# Nanobody design against a Streptomyces carrier domain-containing protein

The target was a carrier domain-containing protein from Streptomyces.

Target sequence, possibly a single domain: MTAVRSLDAVRTLIKGSLDHPALLDRLGGDDDFAQAGIGSGELIRIALSLEEELGRPLEDEELLGLTSVRAVAALIGAGED

Starting nanobody, numbered sequentially: QVQLQESGGGLVQAGGSLRLSCTTSGFTSNIRRMSWFRQAPGEEREFVGAIRKDTGRTYYADSVKGRFTISRDNAKNTFYLQMNSLKTEDTAVYYCAALAIPETHSGTRELNLYWGQGTQVTVSS

Backbone model:
Amino acid sequence: MTAVRSLDAVRTLIKGSLDHPALLDRLGGDDDFAQAGIGSGELIRIALSLEEELGRPLEDEELLGLTSVRAVAALIGAGED
Amino acid sequence: QVQLQESGGGLVQAGGSLRLSCTTSGFTSNIRRMSWFRQAPGEEREFVGAIRKDTGRTYYADSVKGRFTISRDNAKNTFYLQMNSLKTEDTAVYYCAALAIPETHSGTRELNLYWGQGTQVTVSS
Repeated sequence: MTAVRSLDAVRTLIKGSLDHPALLDRLGGDDDFAQAGIGSGELIRIALSLEEELGRPLEDEELLGLTSVRAVAALIGAGED
Repeated sequence: QVQLQESGGGLVQAGGSLRLSCTTSGFTSNIRRMSWFRQAPGEEREFVGAIRKDTGRTYYADSVKGRFTISRDNAKNTFYLQMNSLKTEDTAVYYCAALAIPETHSGTRELNLYWGQGTQVTVSS
């Protein structure tokens, strides 16, 4: 299994969970998912994809914090090491 | 809203196999992930493995990879934990859990984890 290590890889992982992946191309790293129209079903799929990547369930605080690309990257330790 | 019942626990010798079952009822259409956890005396509850309802993909804790397999039978609302090559360290109460959205909620903040009562697995040397 390949570890997700870059912001591009994080964006690819998130896009796989969206109904409209091109929406993510218009989002900066700190733009809020919900304000951008990413719905609850999509957020849940993102969370489950992250659990698969991490090999463990997310904690409640981690679930509440899945609000932007940068937040997802921080959770899995990807991007700007 | 979601009820879970484990079965299939028991006493087994090291190296042996055992299959646990978890039957779900209630608002099962709202379930997004089914998982197994275990808890040995004096220890914290430990994640064992999970299966996504939407994709059927499975993932496991490192301690059980290659020995345990999760599968499901959607017609029976049942998912399984097949445990092979059992070790004494696998002795624990095993719980199934369902991650589900309540009937009218949205967002990840409103996900609920429902738990079964647990089934004892004892691996003797």

All structures and binding effects described here came from computation, not experiment.

## The arginines of CDR1 and CDR2

The first trial mutated binder Arg52 to Met in CDR2, and predicted affinity was far lower. The arginine had formed a salt bridge with target Glu52, hydrogen-bonded to Ser49 and rested against Leu48. The variant could not be placed reliably on the target, probably because methionine offered a long side chain without the charge or hydrogen-bond donors.

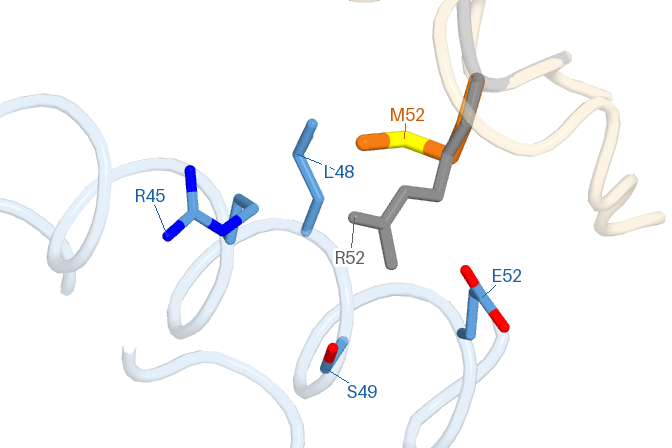
Binder Arg52 (gray) to Met (orange), overlaid on the parent pose, with target Arg45, Leu48, Ser49 and Glu52 in blue. In every panel, a dashed line is a polar contact in that particular model; the discussion ignores those that don't recur across predictions.

Mutating binder Arg33 to Ser and Arg57 to Val together was predicted to destabilize the complex severely. Arg33 in CDR1 had lain against target Leu48 and paired with Glu51, while Arg57 in CDR2 had paired with Glu52. No dependable pose emerged. Removing two salt bridges was a plausible cause, though the trial did not separate their contributions.

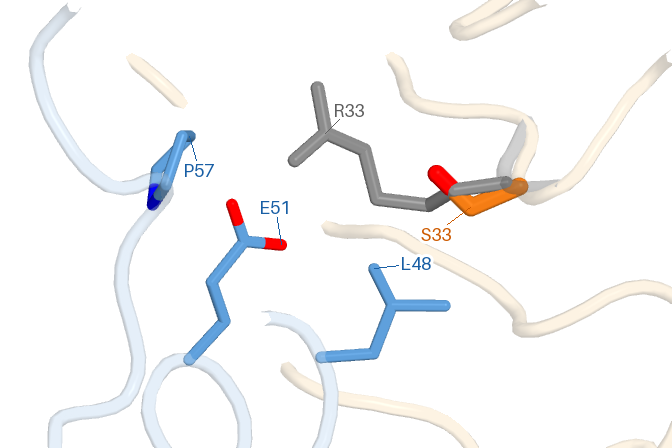
Binder Arg33 to Ser, overlaid on the parent pose, beside target Leu48, Glu51 and Pro57.

## Around target Ser40 and Ile44

With Arg32 to Lys in CDR1 and Arg109 to Pro in CDR3, the nanobody was predicted to bind more weakly. Arg32 had leaned on target Ile44, whereas the lysine only grazed Leu48. Pro109 met target Ser40, where the arginine had made no lasting contact. That gain apparently did not offset the lost packing or a possible change in loop shape.

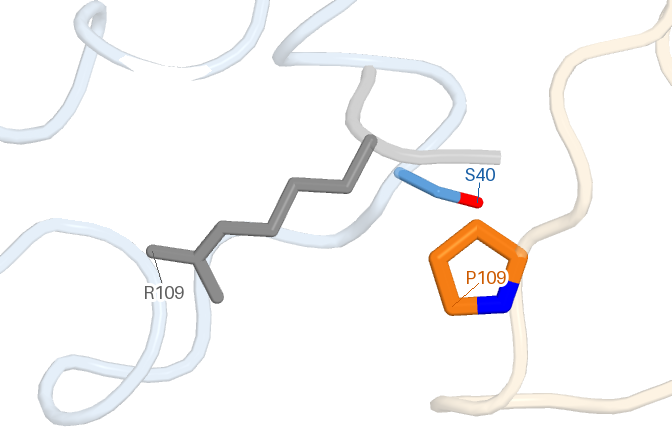
Binder Arg109 to Pro near target Ser40, with the parent overlaid on the variant's pose.

Binder Gly107 to His left predicted affinity essentially unchanged. The glycine had no consistent partner, and the histidine only brushed target Ser40. The backbone of binder Ser106 gained a hydrogen bond to Ser40 without evident benefit, and the starting design remained the parent sequence.

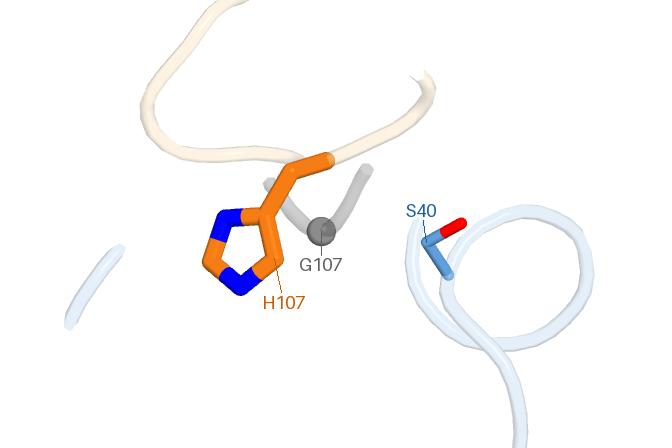
Binder Gly107 to His beside target Ser40.

## Along the helix at target Leu48 and Glu52

When binder Arg57 was mutated to Asn, the modelled interface improved. A hydrogen bond to target Glu52 replaced the arginine's salt bridge and packing there. Since binder Arg52 already paired with that glutamate, a short, neutral donor may have fitted better than a second bulky cation. Asn57 was carried into the parent sequence.

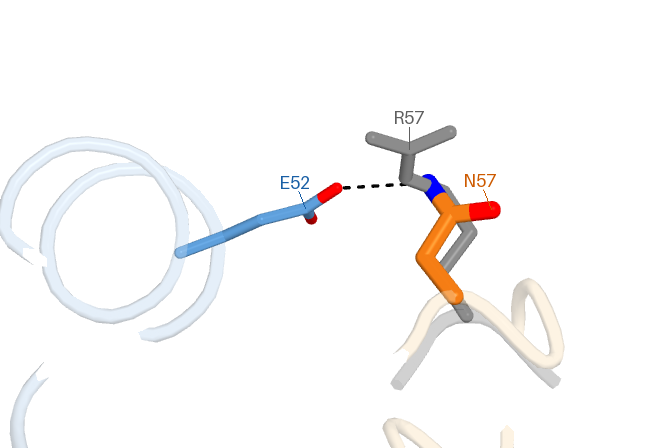
Binder Arg57 to Asn beside target Glu52.

The mutation of binder Leu99 to Asp, in CDR3, lowered predicted affinity sharply. The leucine had made only glancing contact with target Leu48, too little to explain why the variant lacked a reliable pose. A carboxylate may have been poorly tolerated near that nonpolar side chain, or may have disturbed the base of the loop.

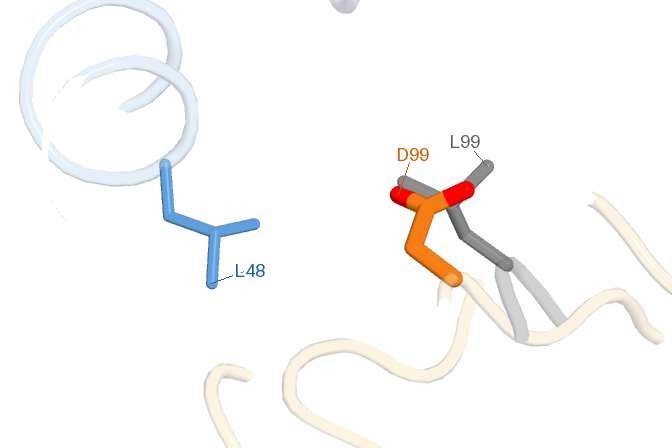
Binder Leu99 to Asp near target Leu48.

## CDR3 and the nonpolar patch

The next trial combined binder Gly107 to Tyr with Thr108 to Met, and the variant was predicted to bind more tightly. Met108 kept the threonine's contacts with target Leu43 and Ile44 and also reached Leu63. Tyr107 only skimmed target Ser40, as the glycine had in this parent. Elsewhere, the backbone of binder Ser106 gained a hydrogen bond to Ser40, and binder Tyr59 lost contact with target Arg56. Fuller coverage of the nonpolar patch by methionine was a reasonable explanation, but neither mutation was tested alone. Both joined the parent sequence.

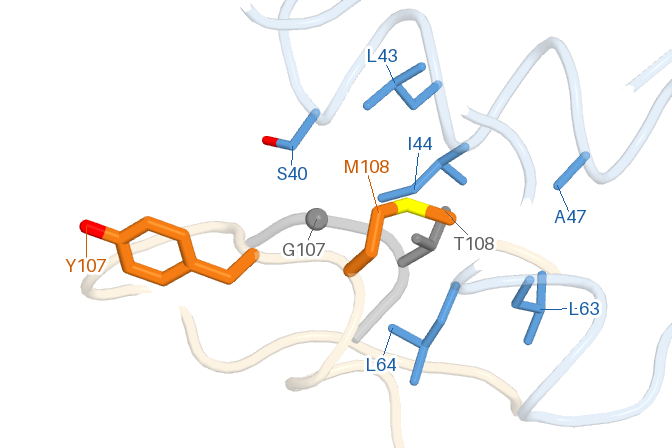
Binder Gly107 to Tyr and Thr108 to Met, with target Ser40, Leu43, Ile44, Ala47, Leu63 and Leu64.

Binder His105 to Pro, together with the reversion of Met108 to Thr, made the modelled interface deteriorate greatly. Neither residue at position 105 engaged the target, but position 108 lost its hold on target Leu43, Ile44 and Leu63. Binder Leu111 also lost Leu63, while Tyr59 regained target Arg56. Because threonine had reached Leu43 and Ile44 in an earlier design, the proline may have reshaped the loop, adding to any cost of the shorter side chain.

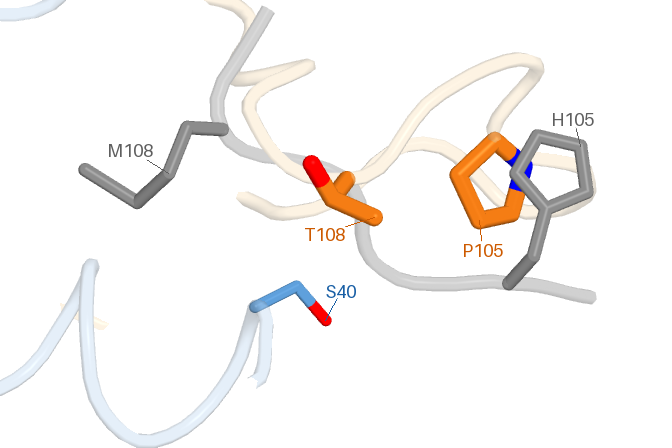
Binder His105 to Pro and Met108 to Thr near target Ser40, with the parent overlaid on the variant's pose.

## Binder position 59 and target Glu51

Changing binder Tyr59 to His in CDR2 gave a much lower predicted affinity. Histidine still sat against target Glu51, Glu52 and Gly55, but the tyrosine's hydrogen bond to Glu51 was gone. The smaller ring probably could not bring a donor close enough.

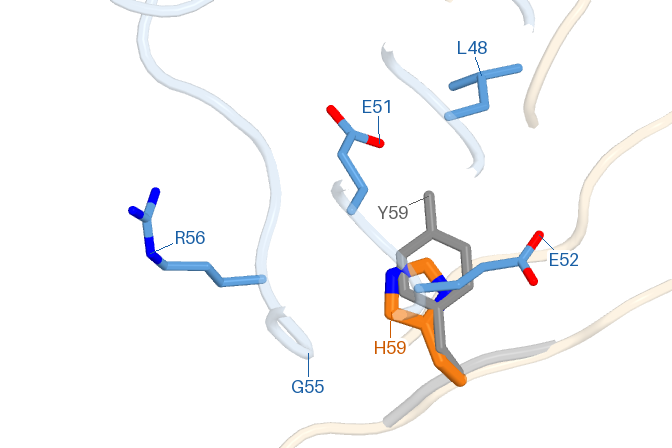
Binder Tyr59 to His, with target Leu48, Glu51, Glu52, Gly55 and Arg56.

The nanobody carrying Tyr59 to Trp was predicted to bind far more weakly. Tryptophan covered the same three target residues and likewise missed the hydrogen bond. With both a smaller and a larger ring falling short, the placement of the tyrosine hydroxyl appeared to matter beyond aromatic packing.

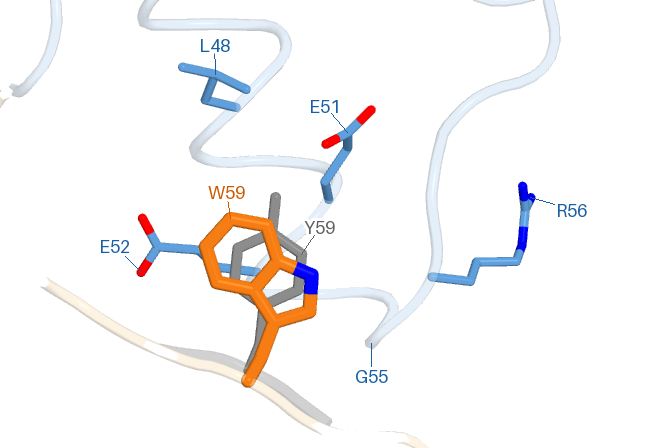
Binder Tyr59 to Trp among target Leu48, Glu51, Glu52, Gly55 and Arg56.

## Around target Ile44, Arg45 and Leu63

Pairing binder Asp54 to Glu with Leu111 to Ile was predicted to destabilize the complex substantially. Either acid at position 54 made only marginal contact with target Arg45. Leu111 had nestled against target Ile44 and Leu63, whereas isoleucine kept just a faint contact with Leu63. Binder Arg32 also lost target Ile44 and binder Arg33 lost Leu48, although Tyr59 picked up target Arg56. Branching closer to the backbone may have shifted the fit at position 111, but an effect of Glu54 could not be excluded.

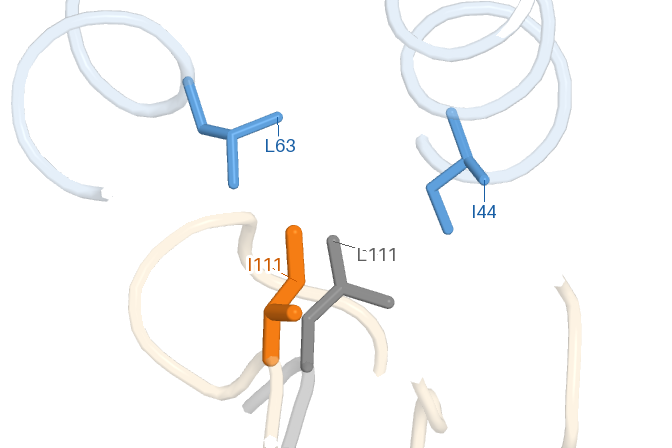
Binder Leu111 to Ile beside target Ile44 and Leu63.

## Facing target Leu48 through Glu52

For binder Arg52 to Lys, predicted affinity fell steeply. Although the positive charge remained, no credible binding pose was found. Arginine's broad, flat guanidinium group can serve several partners at once, and lysine's single amine probably could not engage both target Ser49 and Glu52 in the same way.

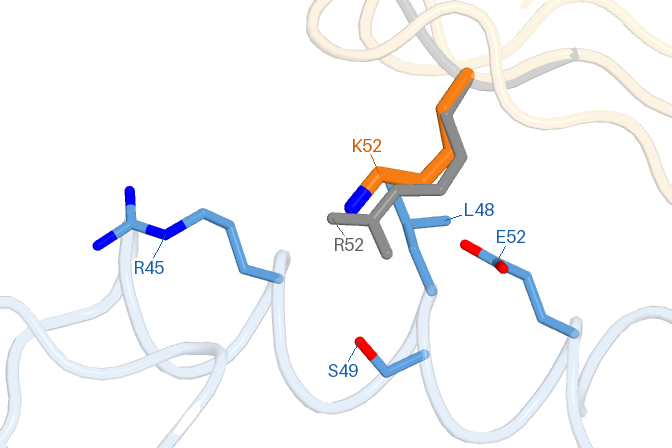
Binder Arg52 to Lys, overlaid on the parent pose, with target Arg45, Leu48, Ser49 and Glu52.

A variant combining binder Arg33 to Leu with Arg52 to Lys was predicted to bind much more weakly. It had no well-defined placement on the target. Leucine could not have replaced the salt bridge to target Glu51, but Lys52 alone had already been very costly, so the trial revealed little about position 33.

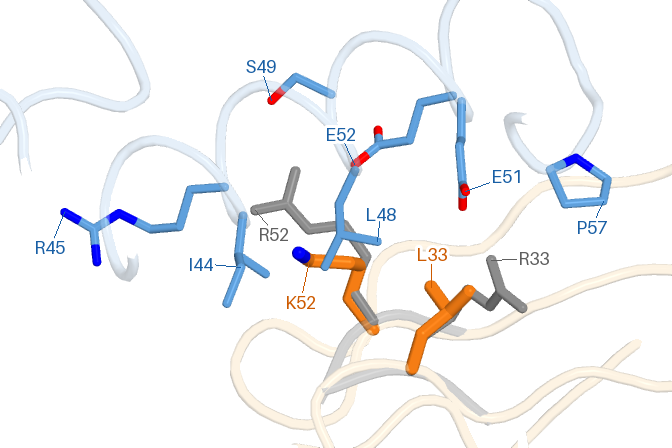
Binder Arg33 to Leu and Arg52 to Lys, overlaid on the parent pose, near target Leu48, Ser49, Glu51 and Glu52.

After binder Arg52 to Ala and Thr55 to Arg were introduced together, the modelled interface deteriorated badly. Alanine removed the side chain that had engaged target Leu48, Ser49 and Glu52, while Thr55 had only just reached Glu52. The variant's pose was uncertain, suggesting that an arginine at this nearby position could not stand in for Arg52.

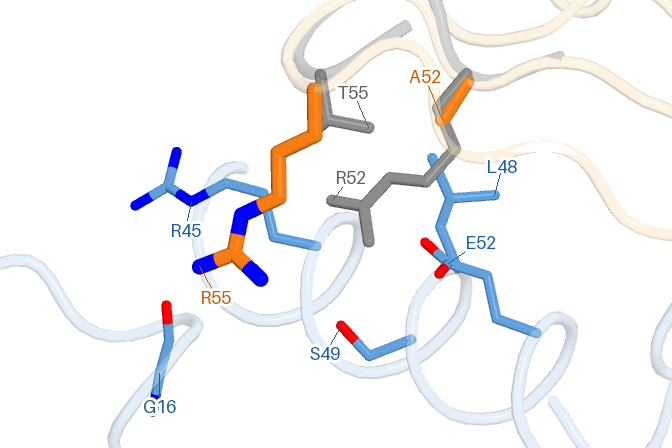
Binder Arg52 to Ala and Thr55 to Arg, overlaid on the parent pose, near target Arg45, Leu48, Ser49 and Glu52.

On its own, binder Arg33 to Tyr was predicted to destabilize the complex strongly. No trustworthy pose was obtained. A tyrosine ring could in principle cover target Leu48 but could not form a salt bridge with Glu51, so the site seemed to need arginine's charge, its flexible shape or both.

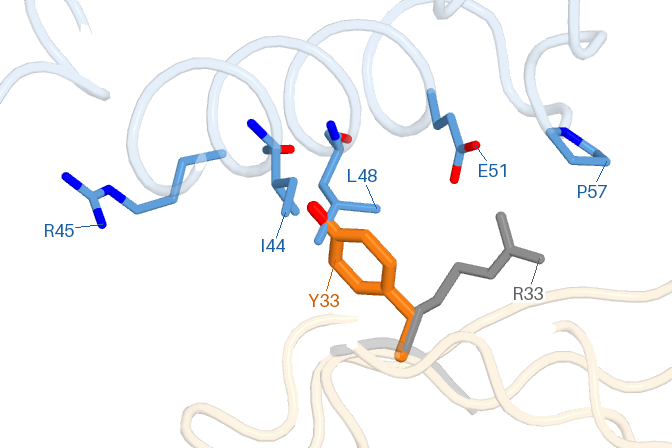
Binder Arg33 to Tyr, overlaid on the parent pose, with target Ile44, Arg45, Leu48, Glu51 and Pro57.

With binder Tyr59 to Lys and Leu99 to Ile, predicted affinity was far lower. The variant could not be positioned with confidence. Lysine might have complemented the target's glutamates, but it lacked the ring and hydroxyl with which tyrosine had engaged Glu51, Glu52 and Gly55. This agreed with the other mutations at position 59, although the change at position 99, close to target Leu48, may also have contributed.

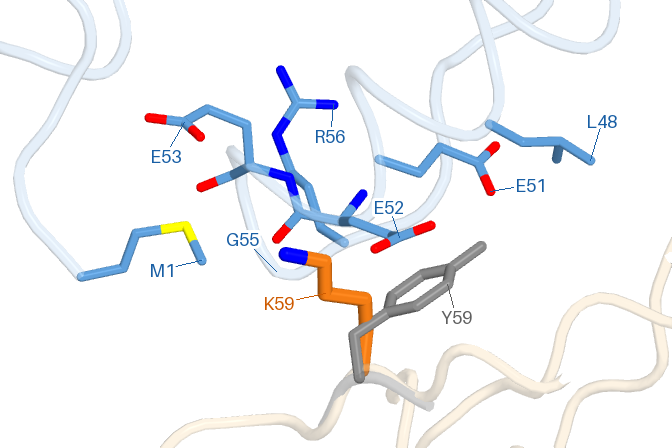
Binder Tyr59 to Lys, overlaid on the parent pose, near target Leu48, Glu51, Glu52, Glu53, Gly55 and Arg56.

## The interface as a whole

The best design carried Arg57 to Asn, Gly107 to Tyr and Thr108 to Met. It was predicted to bind far more tightly than the starting nanobody, with moderate confidence in the modelled interface.

Final sequence: QVQLQESGGGLVQAGGSLRLSCTTSGFTSNIRRMSWFRQAPGEEREFVGAIRKDTGNTYYADSVKGRFTISRDNAKNTFYLQMNSLKTEDTAVYYCAALAIPETHSYMRELNLYWGQGTQVTVSS

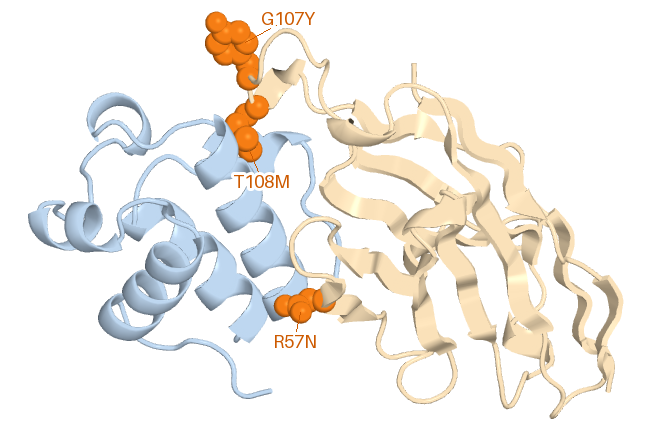
The final complex, with the target in pale blue, the binder in pale orange and the side chains changed from the start as orange spheres.

The predictions favored precise polar partners for target Glu51 and Glu52: arginines at binder positions 33 and 52 for salt bridges and packing against Leu48, and tyrosine at 59 for its hydrogen bond to Glu51. At binder position 57, neutral asparagine was preferred to another arginine.

They also favored nonpolar cover for target Leu43, Ile44 and Leu63, supplied by binder Met108 (introduced alongside Tyr107) and Leu111, with Ile101 and Arg32 also against Ile44. Framework Phe37 and Phe47 lay against target Pro57, and the binder's Ser106 backbone hydrogen-bonded to Ser40, though none of these three was varied.

The changes to avoid, by these predictions, were replacing binder Arg33, Arg52 or Tyr59 (the latter two even with similar residues) and placing an acid at position 99. Prolines at 105 or 109, lysine at 32 and isoleucine at 111 also warranted caution, although each was tried only alongside another mutation.